The target was adenosylmethionine decarboxylase from Bacteroidota.

Target sequence: MYNPGTHLIVSLVSDQQELLNSYEQFKTFTNHLIATHHLKMLGAVYHNFSPAGYTGVVCLSESHISIHTWPEHGLINMDIYLSNYERSNDDTVNKLYESYLDFFKAAVRELHTIKR

Starting minibinder sequence: SEEEERDRRDDEALELLIEYFERRKRRRGDPGAQTLLDYLRAIRRERREALREGRPPEPLDVNEGFPEALRAAQ

The two are predicted to dock like this:
Amino acid sequence: MYNPGTHLIVSLVSDQQELLNSYEQFKTFTNHLIATHHLKMLGAVYHNFSPAGYTGVVCLSESHISIHTWPEHGLINMDIYLSNYERSNDDTVNKLYESYLDFFKAAVRELHTIKR
Amino acid sequence: SEEEERDRRDDEALELLIEYFERRKRRRGDPGAQTLLDYLRAIRRERREALREGRPPEPLDVNEGFPEALRAAQ
Repeated sequence: MYNPGTHLIVSLVSDQQELLNSYEQFKTFTNHLIATHHLKMLGAVYHNFSPAGYTGVVCLSESHISIHTWPEHGLINMDIYLSNYERSNDDTVNKLYESYLDFFKAAVRELHTIKR
Repeated sequence: SEEEERDRRDDEALELLIEYFERRKRRRGDPGAQTLLDYLRAIRRERREALREGRPPEPLDVNEGFPEALRAAQ
């Protein structure tokens, strides 16, 4: 029986400009979360835009995490999708989400939850 | 040169990643995939514009072995 995964589409607001300006700390933190939760990473691509802001796309096994920042607006857009194909990940999705709220010291602007 | 080889590998990884999410969108109806595709295509446009203007493209930070993993996962 197909068990649809949880996809969080989230928009966050944060005043932590260093964390929004460039991807390096986000990348390190995300790699730590992936290891902590025993997720399988296929790889990632990160790109810093000039003068500030970045995009990151992290491919996991049948899953993904993505981010785009707008430091000039204090805005972070994220997708967190974990498939339930190999194991149940619904609790892990929420733990990842909470970890990113803490990392960015963020307020939630919007949150949409989709099962697919 | 090493820089030209890196630029070629960065472009290959970017194209493979776009293809990966295009397939995910088609196969699974992945609503988040369109947003990711938009970001990746914006990066591709920026790199193509740099080349047209005679500027070197900004290197991407791509995990070693990622293109191979993407090909295997398709």

All structures and binding effects here are model predictions, and experiments might show something different.

## Candidate 1: position 35

Replacing T with K at binder position 35 made predicted binding stronger. Neither side chain, in helix 2, held a steady contact with the target, so local contacts did not explain the gain. A salt bridge appeared elsewhere, between binder R24 and target E62. K35 was carried into the running best.

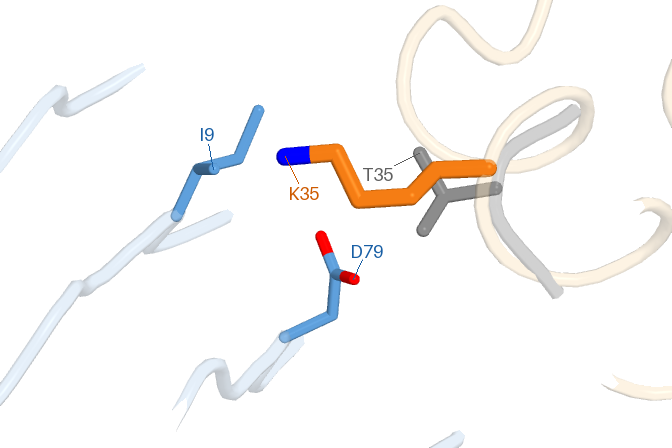
T to K at position 35, with the old side chain in gray, the new one in orange and target I9 and D79 in blue. These views use one predicted model apiece and draw its polar contacts as dashes; a bond that most other predictions lack is treated as absent in the text.

## Candidate 2: positions 43 and 66

I to Y at position 43 and F to W at position 66 were together predicted to be strongly deleterious. In helix 2, I43 had rested against target H47, F49 and T55, while F66 in helix 3 had covered target L42 through V45 and C59. The candidate could not be placed reliably on the target and was dropped. The larger rings may have crowded these sites, though neither was tested alone.

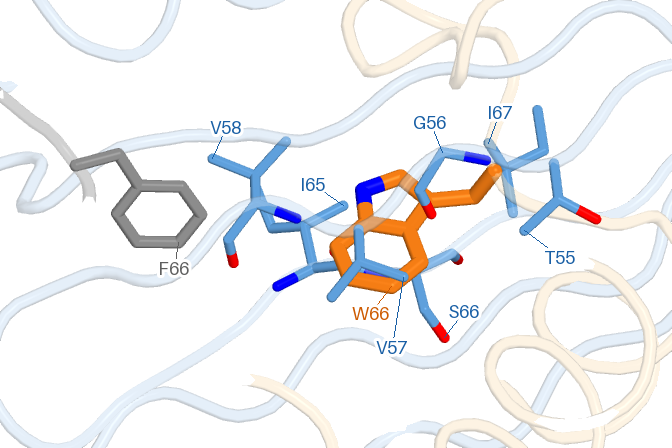
F to W at position 66, overlaid on the earlier pose, with target T55, V57 and S66.

## Candidate 3: positions 43 and 60

With I to V at position 43 and L to D at position 60, predicted binding was much weaker, and the running best stood. No trustworthy pose emerged. Valine would shorten the reach toward target H47, F49 and T55, and aspartate would put a charge where the binder's loop residue L60 had lain against target V45 and H47. Either could have undermined the nonpolar packing.

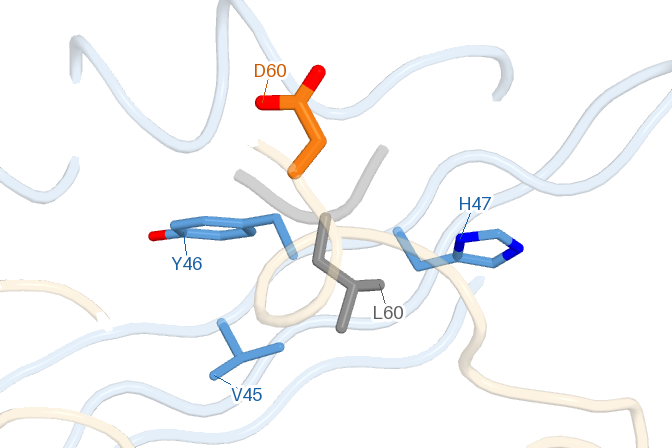
L to D at position 60, with target V45, Y46 and H47.

## Candidate 4: position 39

Y to R at position 39 was far inferior by the score and was not kept. The tyrosine in helix 2 had leaned on target H68. Arginine touched target T55, I67 and H68, hydrogen-bonded to S66 and the N77 backbone, and formed a salt bridge with D79. Elsewhere, however, binder V62 left target V45, binder N63 lost its backbone pairing with target A44, and binder R24 lost its salt bridge. Accommodating arginine may have shifted the binder at the expense of its loop.

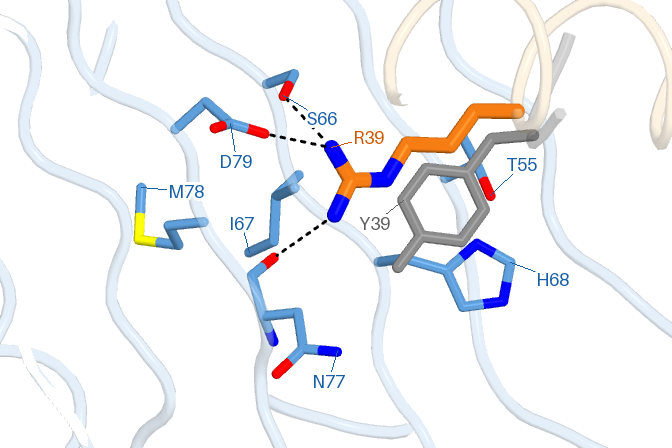
Y to R at position 39, with target T55, S66, H68, N77 and D79.

## Candidate 5: positions 66 and 69

The candidate with F to L at position 66 and A to K at position 69 was expected to be a weaker binder and was set aside. Of the broad target patch under F66, leucine reached only G43. K69, also in helix 3, packed against target L42, which alanine had only grazed. Losing the ring's coverage was the likelier cost, although the pairing left that unproven.

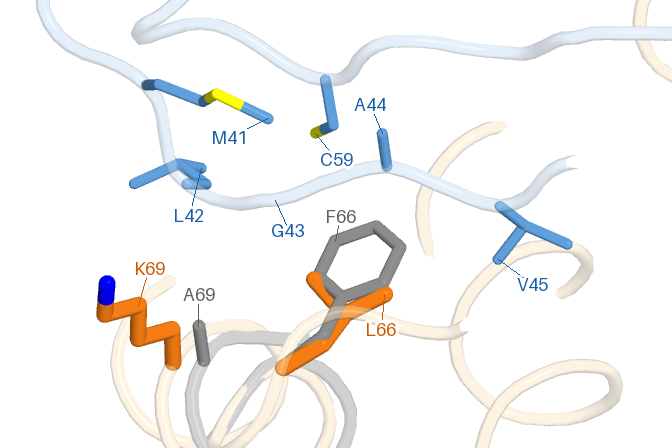
F to L at position 66 and A to K at position 69, with target L42, G43, V45 and C59.

## Candidate 6: positions 63 and 66

Predicted binding was much weaker after N to F at position 63 and F to K at position 66, so neither was retained. In the binder's loop, F63 kept the backbone pairing with target A44 and packed against M41 instead of G43, but lacked asparagine's side-chain hydrogen bond to the A44 backbone. Binder K66 merely brushed target L42. Both the missing bond and the uncovered nonpolar patch plausibly contributed.

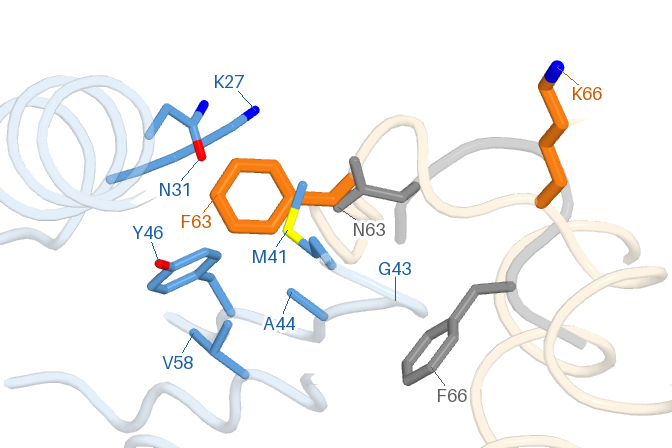
N to F at position 63 and F to K at position 66, with target M41, G43 and A44.

## Candidate 7: positions 36 and 58

L to V at position 36, combined with E to K at position 58, was predicted to be beneficial, and both joined the running best. V36 in helix 2 preserved leucine's contact with target V57. In the loop, E58 had scarcely reached target H47, whereas lysine lay against it and hydrogen-bonded to target S50 and the N48 backbone.

Lysine's long chain and donor tip seemed well suited to that spot, but its share of the gain was not isolated. Binder Y39 also gained contacts with target T55 and N77, and binder A42 with target F49. The salt bridge from binder R24 to target E62 disappeared, suggesting that it was dispensable.

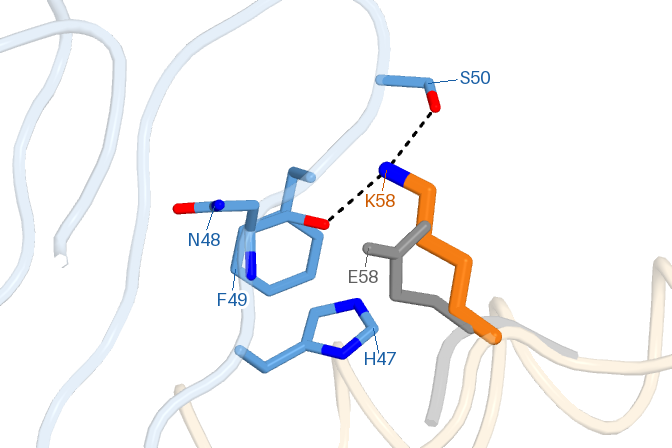
E to K at position 58, with target H47, N48, F49 and S50.

## Candidate 8: positions 60 and 69

Pairing L to K at position 60 with A to Y at position 69 gave a candidate far inferior by the score, and it was discarded. Binder L60 had packed against target H47, and binder A69 had lightly touched target L42. Without a dependable pose, the cause stayed uncertain: charge at 60 and extra bulk at 69 were both possible.

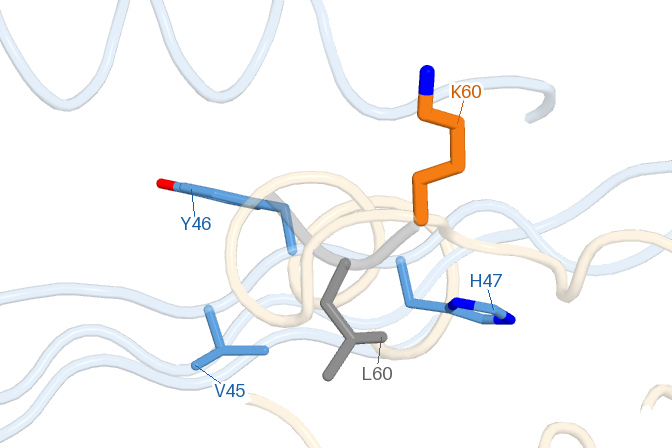
L to K at position 60, overlaid on the earlier pose, with target V45, Y46 and H47.

## Candidate 9: position 39

Y to R at position 39, now alongside V36 and K58, was predicted to be strongly deleterious and was again rejected. Here tyrosine had contacted target T55, H68 and W70 and hydrogen-bonded to N77, while the arginine variant had no reliable placement. Large losses on both backgrounds suggested that this partly aromatic site accommodated a long, charged side chain poorly.

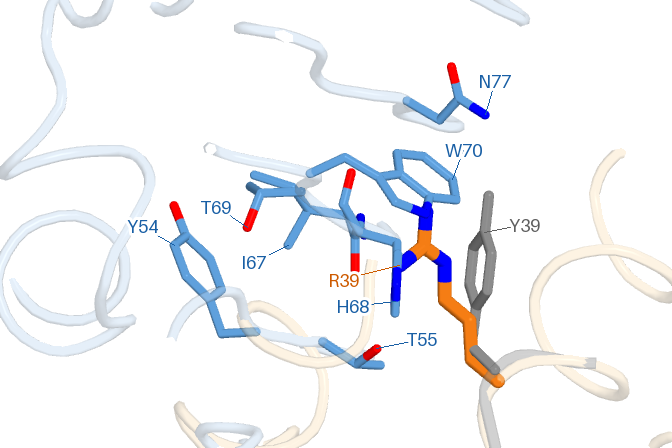
Y to R at position 39, overlaid on the earlier pose, with target T55, H68, W70 and N77.

## Candidate 10: positions 61 and 63

D to F at position 61 with N to Q at position 63 made predicted binding much weaker, leaving the running best unchanged. Binder D61 had formed a hydrogen bond with target Y23, a salt bridge with K27 and a backbone pairing with Y46. Binder N63 had held target A44 through both backbone and side chain. The new complex was too uncertain to show which replacement had unsettled this loop.

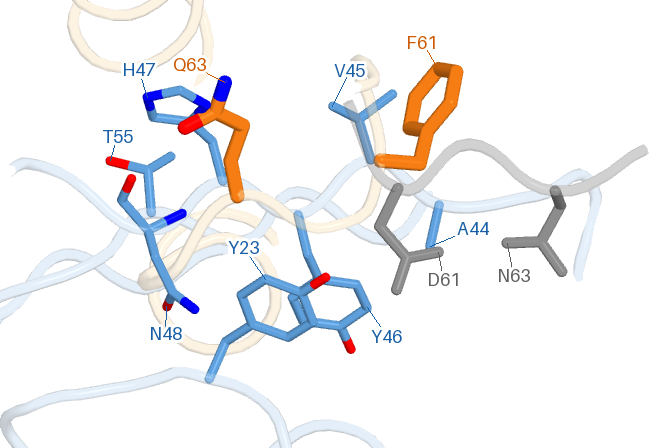
D to F at position 61 and N to Q at position 63, overlaid on the earlier pose, with target Y23, A44 and Y46.

## Candidate 11: position 60

L to I at position 60 was expected to give a much weaker binder, so leucine stayed. Isoleucine lost the packing against target H47 and only skimmed V45 and Y46. Farther away, binder P31 separated from target I9 and I114, and binder Y39 from target W70. Since both side chains are nonpolar and equal in size, shape probably mattered: isoleucine branches nearer the backbone, which may have changed how the loop sat.

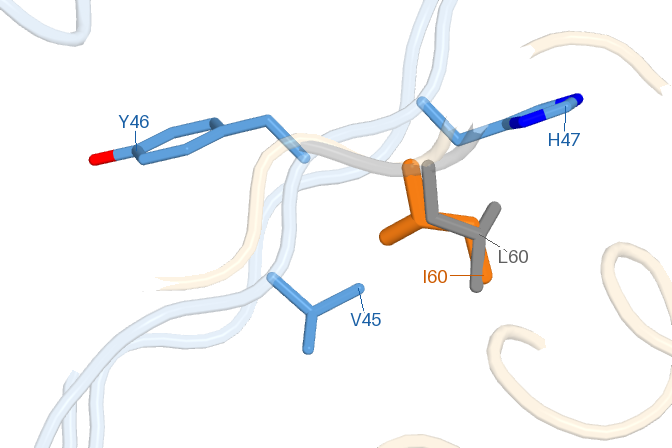
L to I at position 60, with target V45, Y46 and H47.

## Candidate 12: position 58

K to H at position 58 was inferior by the score and was not adopted. Histidine made only a glancing contact with target H47 and lost lysine's hydrogen bonds to target S50 and the N48 backbone. The shorter, stiffer side chain apparently could not reach those partners, which supported a role for K58 in the gain of candidate 7.

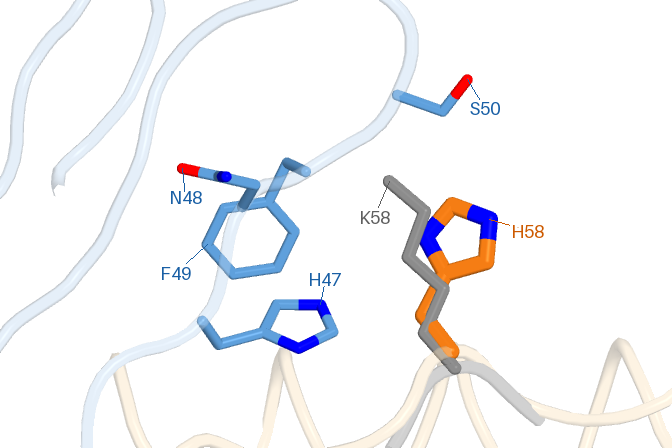
K to H at position 58, with target H47, N48, F49 and S50.

## Candidate 13: position 61

On its own, D to F at position 61 made predicted binding stronger and entered the running best. Phenylalanine gave up the hydrogen bond to target Y23 and the salt bridge to K27, yet still packed against both and against Y46, with the backbone pairing intact. A ring may have suited the tyrosines and lysine's aliphatic stem better than a carboxylate did. Binder K35 also gained a salt bridge with target D79. The result implicated glutamine at 63, alone or in combination with F61, in the loss seen for candidate 10.

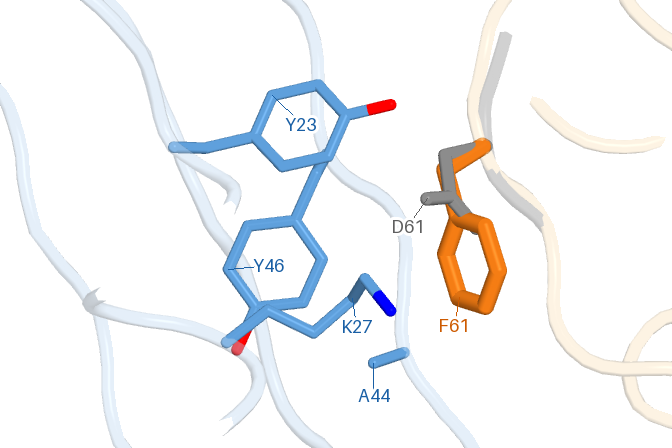
D to F at position 61, with target Y23, K27, A44 and Y46.

## Candidate 14: position 20

Y to F at position 20 was predicted to be neutral. Either ring in helix 1 rested on target C59, so the hydroxyl appeared to contribute little. The running best kept Y20.

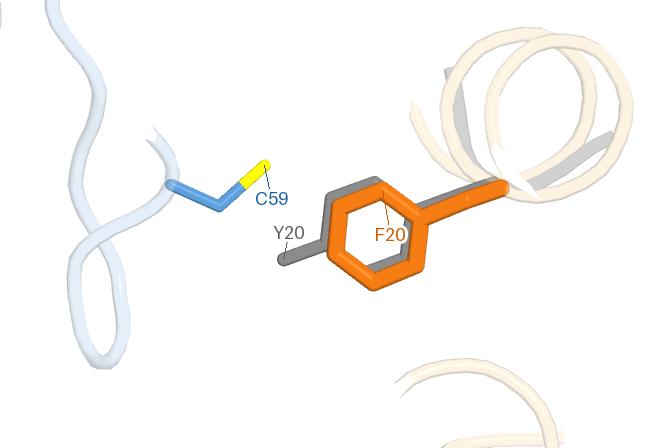
Y to F at position 20, with target C59.

## Candidate 15: positions 24 and 43

The combination of R to H at position 24 and I to K at position 43 was far inferior by the score and went no further. R24 in helix 1 had sat near the like charge of target R116, and binder I43 had packed against target H47, F49 and T55. Placing a charge in that packing site was a plausible cause, but the candidate yielded no credible pose and the replacements were not separated.

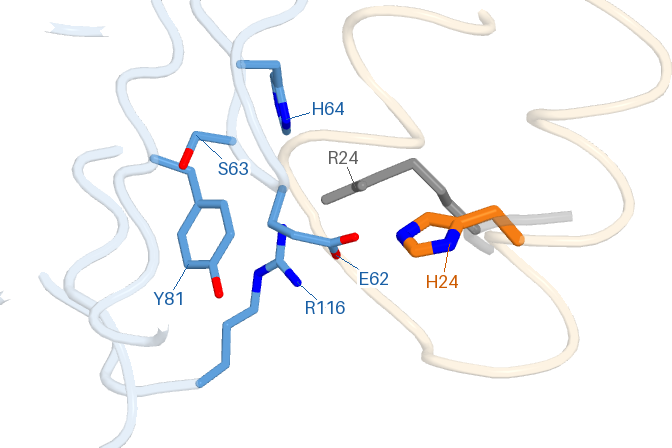
R to H at position 24, overlaid on the earlier pose, with target E62, H64 and R116.

## Candidate 16: position 24

Predicted binding was weaker with R to E at position 24, and arginine was retained. Reversing the charge might have attracted target R116, but glutamate found no steady partner. Binder A42 and K58 also lost contacts with target F49. The nearby target E62 may have disfavored an acidic residue, though the contacts did not settle the cause.

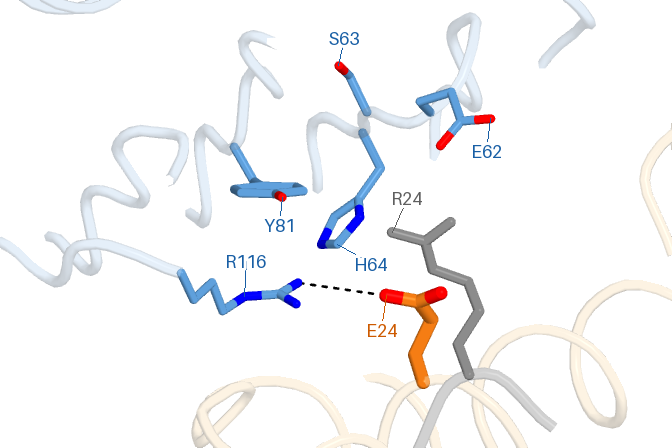
R to E at position 24, with target E62, H64 and R116.

## Candidate 17: positions 39 and 61

Y to G at position 39 with F to D at position 61 was predicted to be deleterious, and neither was kept. Glycine left only faint contact with target T55 and H68. Aspartate restored the polar bonds to target Y23 and K27, while binder K35 lost its salt bridge with target D79. Because D61 was already inferior to F61 by the score, the cost of removing the ring at 39 remained unclear.

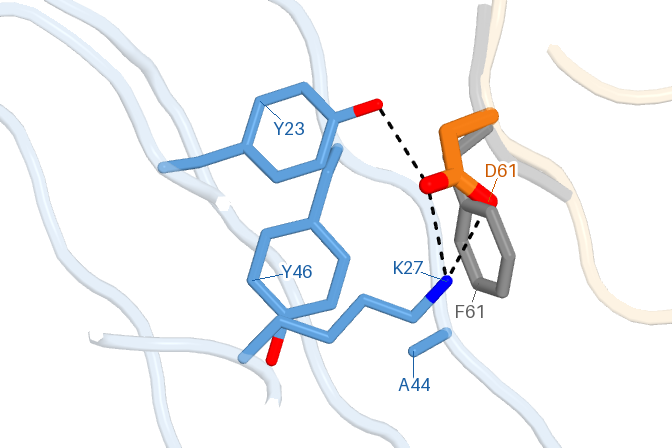
F to D at position 61, with target Y23, K27, A44 and Y46.

## The overall best and the target's preferences

Candidate 13 was the overall best and was expected to be a much stronger binder than the start. It carried T to K at position 35, L to V at position 36, E to K at position 58 and D to F at position 61.

Final sequence: SEEEERDRRDDEALELLIEYFERRKRRRGDPGAQKVLDYLRAIRRERREALREGRPPKPLFVNEGFPEALRAAQ

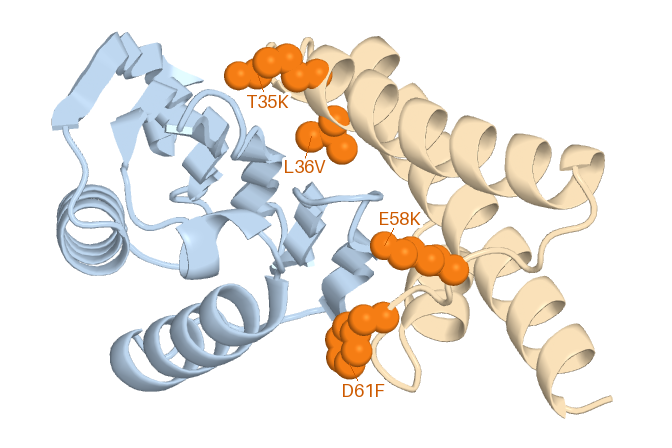
The whole final complex, with the target in pale blue, the binder in pale orange and side chains that differ from the start as orange spheres.

The predictions favored nonpolar coverage of the target's strands by the binder's helices: F66 over target L42 through V45 and C59, I43 against H47, F49 and T55, and Y39 against T55 and H68. Binder L17, F21 and V36 covered target V57, and either Y or F served at position 20. In the binder's loop, they favored a long hydrogen-bond donor at 58, leucine's particular shape at 60, an aromatic ring at 61 and asparagine at 63, with backbone pairing to target Y46 and A44. Lysine was preferred to threonine at binder position 35, and arginine to glutamate at 24.

The clearest things to avoid in the binder, by these predictions, were arginine at 39 and isoleucine at 60. Charges at 43, 60 or 66, size changes at 43 or 66, and replacements of N63 were also disfavored, though only tested in pairs. Added polar contacts did not by themselves mean stronger predicted binding, and were best paired with intact packing and backbone bonds.